Mutating an antibody Fv against a response regulator transcription factor

The surface that the binder covered was mostly helical, with a small hydrophobic patch, a turn offering exposed backbone groups, and a rim of charged and polar side chains. It belonged to a response regulator transcription factor from the Terrabacteria group, possibly represented here by a single domain.

Target sequence: MAGCRLSPREREVLGLVAEGRTNAEVAALLGISSETVKTHVSRILAKLGVQSRHQAAAWWQRKGPREPDGKEPTAGG

Starting antibody Fv: VH: QVQLVQSGAELKKPGSSVKVSCKASGYTSIYFNFNWVKQAPGQGLEWIGRILYYNGITHYNQDFKDKATLTVDKSTNTAYMELSSLRSEDTAVYYCARVYYNGKYDWGQGTLVTVSS VL: DIQMTQSPSTLSASVGDRVTITCKASENIIKDLSWYQQKPGKAPKLLIYGTSNLHTGVPSRFSGSGSGTDFTLTISSLQPDDFATYYCGQNFDSPYTFGQGTKVEVK

Here is the predicted structure of the unmutated complex.
């Protein structure tokens, strides 16, 4: 392991990548640029010590979900 | 283009709650989020939190975690922010904003919430 | 939290002046920085997104530059419509944060 923990944004990005979202979809969902998503993915790969987003997604399936972000989603208001 | 129209000004007593609405109109992708921003009188901008439109997942500024509750109603394309246990410090203009790729913001017109006895 | 610090807080300028406003992030935010203009009683208006991309309808006298932690908004020749308060904001990480604002006022 690279020894660096993922930032809150890096955890959000990796979670969406693990769902099969493209960089463009992640960018739209989080309100950031696709270029910034690519940067976060590159940082994630380095921090996890893996070589591809597929390997990062596999890591997430085994180890990633530790604490949920925020409040639970609610249907309609 | 997407337009965001917020509910009207509110005059509230301390201890009560308020629910501000933000209706999106126009054709939209499901890949965006609603953000809420506070601007107290004479002050700058403070991010409250965001809610993802397609699945309702929220992320809050910790300073607002116990103050604000964000929801979305997909049937009406409307986002809501409820502020609880109102105090005078909650007096502010509250903006909703659509934030999408490249950090673009489409801002609502703002809703003044005044808390006074 | 990523703190955004603007300089100066207030700037007195005349029509035709070149105006430069700086924004410094407490951490590397790469290029995930936007600039907003706000006039009294109005919602903020997006000027620049992703550090240097001019939003549709914004006059070409506005430009943005920088990366990492140091960012600049430049108005090449100030116009009467440009007297306002300017904010930078970052979307790199939560909570999203804004600079404290720079008021550009008539000299």

Every structure below, and every gain, loss or tie, was computed rather than measured. H: and L: mark the binder's heavy and light chains, each numbered sequentially, and residues without a prefix are the target's. Each round was compared with the parent sequence, the best design up to that point.

Round 1. Three mutations came together: H:Asn33 to Gln, H:Leu52 to Phe and L:Asp32 to Leu. H:Asn33 had hydrogen-bonded to the Leu29 backbone, H:Leu52 had grazed Leu29, and L:Asp32 had rested against Thr36. The variant ranked worse and was dropped. It had no reliable pose, and the loss could not be traced to one mutation.

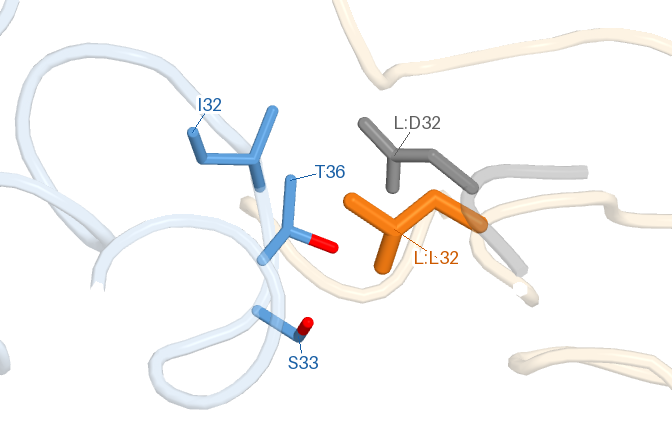
L:Asp32 to Leu, laid onto the parent's pose near Ile32, Ser33 and Thr36, with the old side chain gray, the new one orange and target residues blue. Each close-up shows one of several predicted models, with close polar atoms joined by dashes; the description keeps to bonds found in a majority of the models.

Round 2. H:Asn102 to Lys altered a CDR-H3 residue that shared a backbone hydrogen bond with Ile32. Predicted affinity was essentially unchanged, so the parent stayed. The lysine only brushed Gly31, Ile32 and Ser33, while H:His59 gained packing against Glu12. This side chain seemed to matter little here.

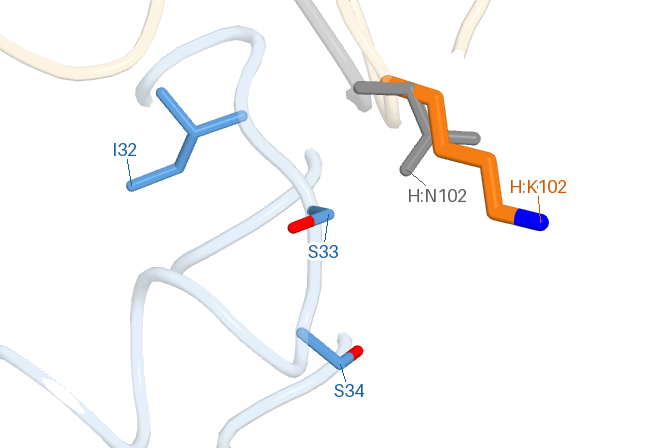
H:Asn102 to Lys, with Ile32, Ser33 and Ser34.

Round 3. The mutations were H:Asn55 to Val, H:Thr58 to Lys and H:Gly103 to Tyr. The first position had no lasting contact, the second had skimmed Gly70, and the glycine had bonded backbone to backbone with Gly31. The set was predicted to impair binding and was discarded. No dependable pose emerged. A tyrosine might have crowded that close backbone approach, but it was not tested alone.

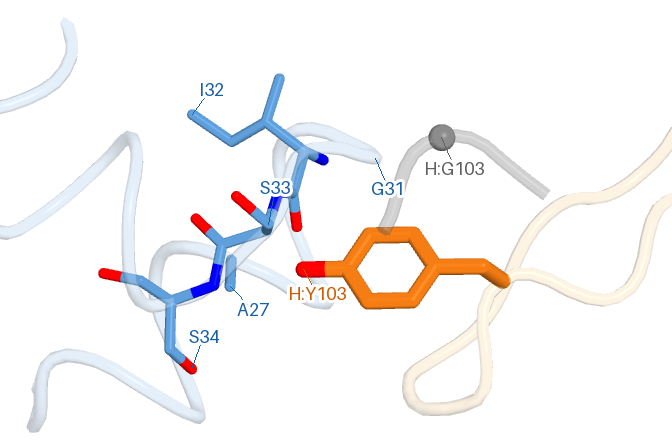
H:Gly103 to Tyr, laid onto the parent's pose near Gly31, Ile32 and Ser33.

Round 4. H:Val99, which lay against Gly31 in CDR-H3, was mutated to Thr. The design ranked about level and was not kept. Threonine lightly touched Ala28, Leu30 and Gly31, while packing was lost between H:Tyr31 and Ala28 and between H:Tyr54 and Arg21. Its valine-like shape probably made it tolerable.

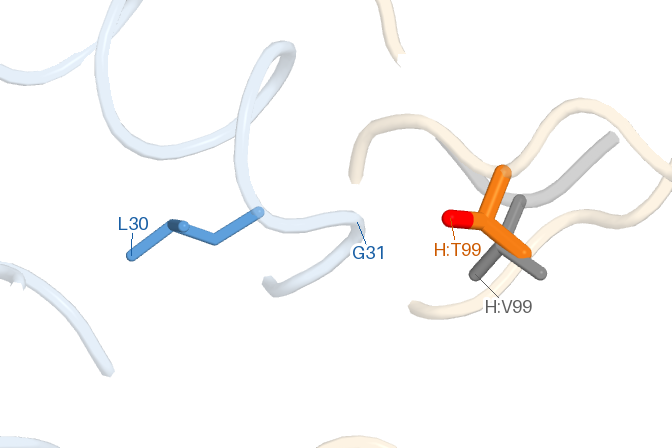
H:Val99 to Thr, with Leu30 and Gly31.

Round 5. L:Asn91 to Leu replaced a CDR-L3 residue whose backbone bonded to Arg9 and whose side chain bonded to the Gly31 backbone. No clear change in binding was predicted, and the parent stood. Leucine made only glancing contact with Arg9, Gly31 and Ile32, suggesting that those bonds were dispensable in this setting.

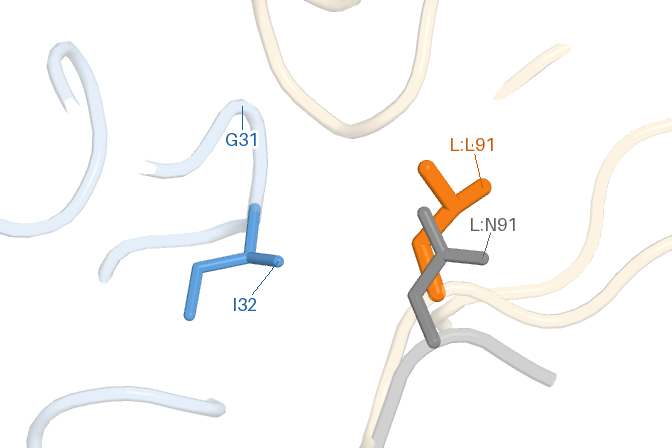
L:Asn91 to Leu, with Gly31 and Ile32.

Round 6. H:Asn33 to His changed only the CDR-H1 residue that bonded to the Leu29 backbone. Predicted affinity was lower, and asparagine was retained. The variant could not be placed with confidence. Since glutamine had also appeared in a losing design, the site probably suited the short reach of asparagine.

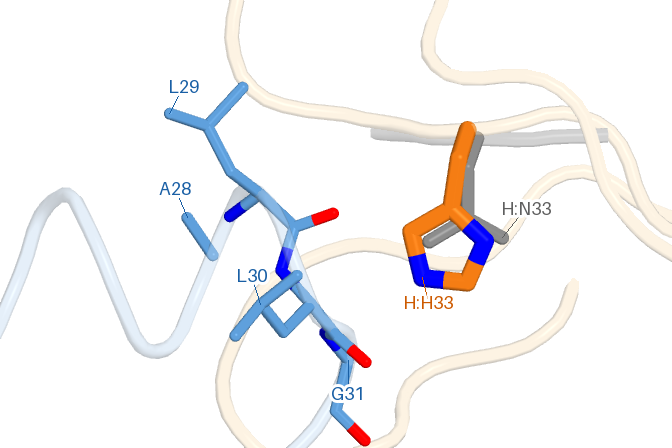
H:Asn33 to His, with Ala28, Leu29, Leu30 and Gly31.

Round 7. In CDR-H2, H:Leu52 to Met changed a side chain that had scarcely reached Leu29. The ranking hardly moved, leaving the parent in place. Methionine settled against Leu29, and L:Asp32 gained a bond to the Ser33 backbone, yet these extra contacts brought no evident benefit.

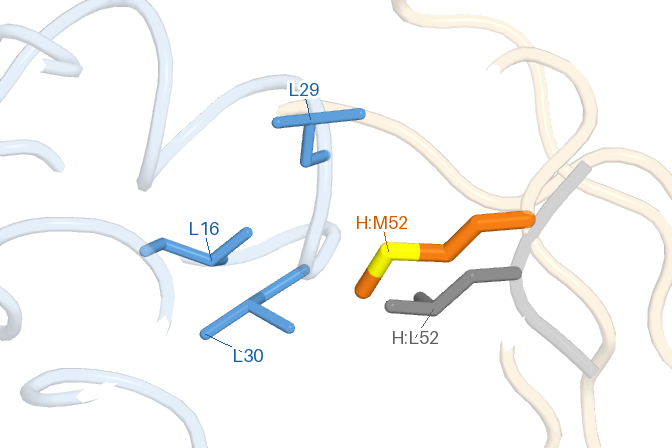
H:Leu52 to Met, with Leu16, Leu29 and Leu30.

Round 8. This round combined H:Ile30 to Pro, L:Asn91 to Ile and L:Phe92 to Leu. H:Ile30 had grazed Leu29, L:Asn91 had bonded to Arg9 and Gly31, and L:Phe92 had covered Thr36, His40 and Arg43. The combination ranked worse and was set aside. No trustworthy pose was found. Losing the broad aromatic contact was one plausible cause among the three.

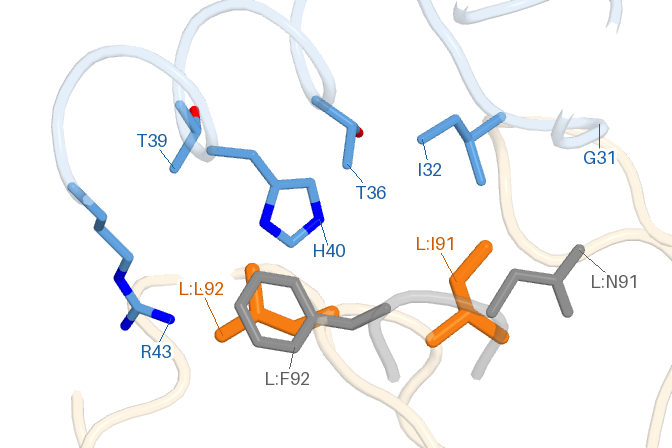
L:Phe92 to Leu and L:Asn91 to Ile, with Gly31, Ile32, Thr36, His40 and Arg43.

Round 9. L:Ser94 to Leu enlarged a CDR-L3 residue that had only skimmed Arg9. It was predicted to improve binding greatly and entered the parent sequence. Leucine packed against Pro8, H:Tyr54 traded Arg21 for Leu16, and L:Asp93 gained a bond to Ser7, although L:Asn91 lost its bond to Gly31. The larger nonpolar side chain likely buried surface that serine had left open.

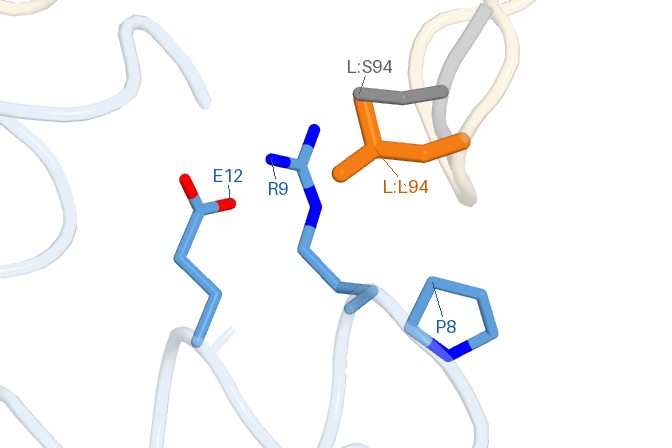
L:Ser94 to Leu, with Pro8, Arg9 and Glu12.

Round 10. Next came H:Tyr31 to Ser, H:Gly103 to Pro and L:Leu94 to Ala. The tyrosine had spanned Glu25, Ala28 and Leu29 and bonded to Glu25, the glycine had paired with Gly31, and the leucine had covered Pro8. Predicted affinity was far lower, so none was kept. The pose was uncertain. Two packing side chains had shrunk and proline had removed a backbone NH, any of which might have been costly.

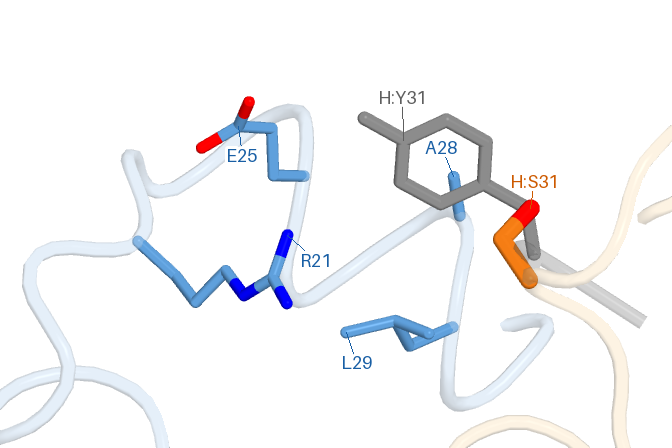
H:Tyr31 to Ser, laid onto the parent's pose near Glu25, Ala28 and Leu29.

Round 11. L:Tyr96 to Lys replaced a CDR-L3 residue that had both packed against and hydrogen-bonded to Arg9. The variant ranked better and became the parent. Lysine hardly touched Arg9, L:Leu94 shifted from Pro8 to Arg9, H:His59 reached Pro8, and L:Asp93 lost its Ser7 bond. These contacts did not readily explain the gain, especially with a positive charge introduced near arginine.

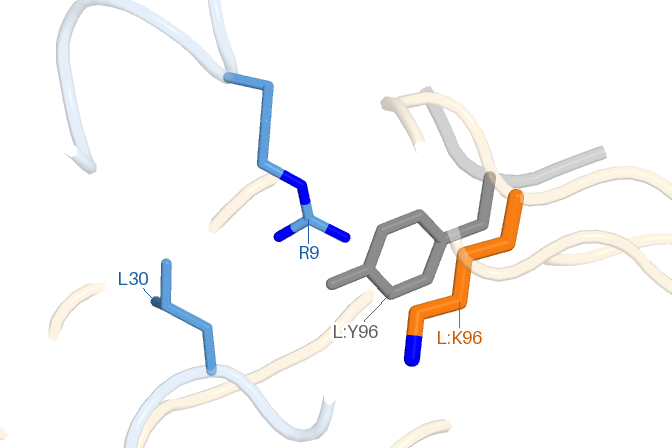
L:Tyr96 to Lys, with Arg9 and Leu30.

Round 12. H:Asn102 to Lys returned alongside H:Tyr105 to Thr and L:Asp32 to Glu. In this parent, H:Asn102 had brushed Gly31 through Ser33, H:Tyr105 had no persistent contact, and L:Asp32 had bonded to Thr36. Predicted affinity was higher, and all three were carried forward. L:Glu32 packed against Ile32 and Thr36 and bonded to Thr36 and to both the side chain and backbone of Ser33. H:Lys102 paired with the Ile32 backbone and leaned on Ser33, H:Thr105 made no steady contact, and L:Asp93 regained Ser7. Glutamate's longer reach may have helped, though it was never isolated.

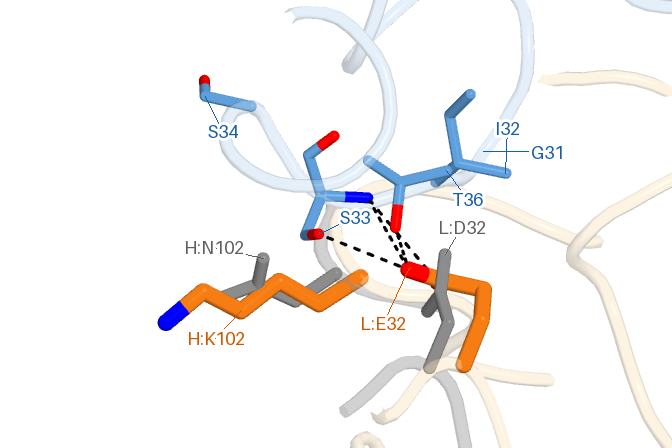
L:Asp32 to Glu and H:Asn102 to Lys, with Ile32, Ser33 and Thr36.

Round 13. L:Glu32 to Phe altered the CDR-L1 residue engaging Ile32, Ser33 and Thr36. It was predicted to impair binding severely, and glutamate stayed. No credible pose remained. A bulky ring presumably could not replace a carboxylate accepting hydrogen bonds from hydroxyls and backbone.

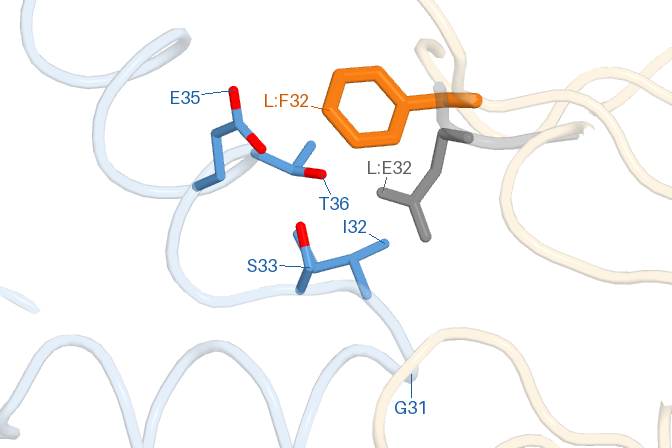
L:Glu32 to Phe, with Ile32, Ser33 and Thr36.

Round 14. The mutations were H:Arg50 to Lys, H:Tyr101 to Pro and L:Ile30 to Leu. H:Arg50 had formed a salt bridge with Glu12 close to the like-charged Arg9, H:Tyr101 had grazed Ala28, Gly31 and Ile32, and L:Ile30 had lain against Thr39. This design ranked better and became the parent. Lysine kept both charge interactions, proline packed against Ala28, and leucine covered Thr36 as well as Thr39. H:His59 packed against Glu12, a bond to the Leu30 backbone passed from H:Asn33 to L:Asn91, and H:Lys102 stopped packing against Ser33. Snugger packing may have contributed, but the three effects were inseparable.

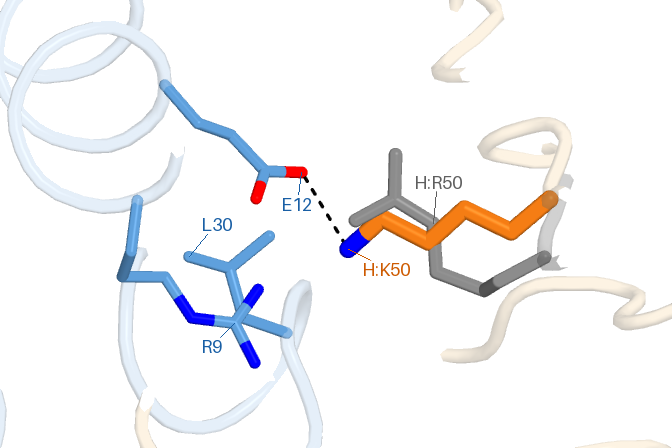
H:Arg50 to Lys, with Arg9, Glu12 and Leu30.

Round 15. H:Asn55 to Met was combined with L:Glu32 to Ser and L:Asp93 to Trp. H:Asn55 had skimmed Leu16 and Glu19, L:Glu32 had engaged Ile32, Ser33 and Thr36, and L:Asp93 had bonded to Ser7 and the Arg9 backbone. The variant ranked far worse and was rejected. Its pose was unreliable. Removing two hydrogen-bonding carboxylates was a likely, though unisolated, cause.

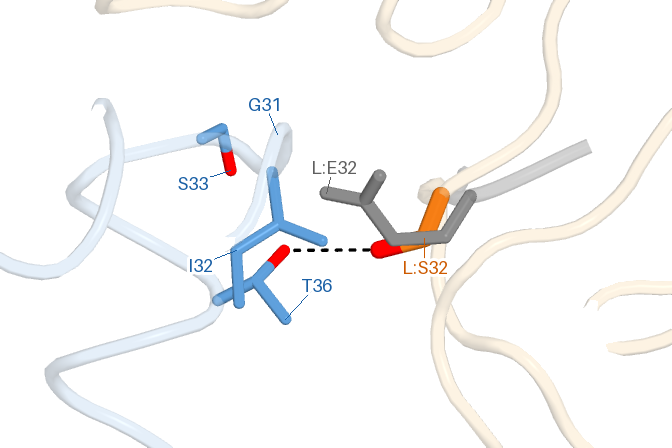
L:Glu32 to Ser, with Ile32, Ser33 and Thr36.

The best design was therefore that of round 14, which carried the mutations from rounds 9, 11, 12 and 14. It had a confidently modelled interface and ranked far better than the start.

Final design: VH: QVQLVQSGAELKKPGSSVKVSCKASGYTSIYFNFNWVKQAPGQGLEWIGKILYYNGITHYNQDFKDKATLTVDKSTNTAYMELSSLRSEDTAVYYCARVYPKGKTDWGQGTLVTVSS VL: DIQMTQSPSTLSASVGDRVTITCKASENILKELSWYQQKPGKAPKLLIYGTSNLHTGVPSRFSGSGSGTDFTLTISSLQPDDFATYYCGQNFDLPKTFGQGTKVEVK

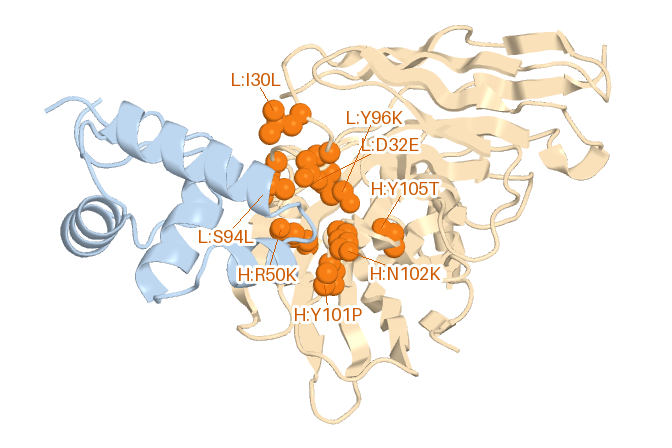
The final complex, with the target pale blue, the binder pale orange and side chains differing from the start as orange spheres.

For this target, the predictions favored leucine over serine at L:94, beside Pro8 and Arg9, and a carboxylate at L:32, with glutamate reaching Ser33 and Thr36. They also favored the short amide of H:Asn33 against the Leu29 backbone, and lysine over tyrosine at L:96 for unclear reasons.

Other features had support only from modelled contacts or combined mutations. These were the aromatics H:Tyr31 and H:Tyr54 over Leu29 and L:Phe92 over Thr36, His40 and Arg43, nonpolar packing from H:Pro101 and L:Leu30, a positive charge at H:50 facing Glu12, L:Asp93 near Ser7, and H:Gly103 against Gly31. The predictions argued most directly against rings at L:32 and H:33, and more tentatively against replacing H:Gly103 or L:Asp93 or shrinking the side chains that carried the packing.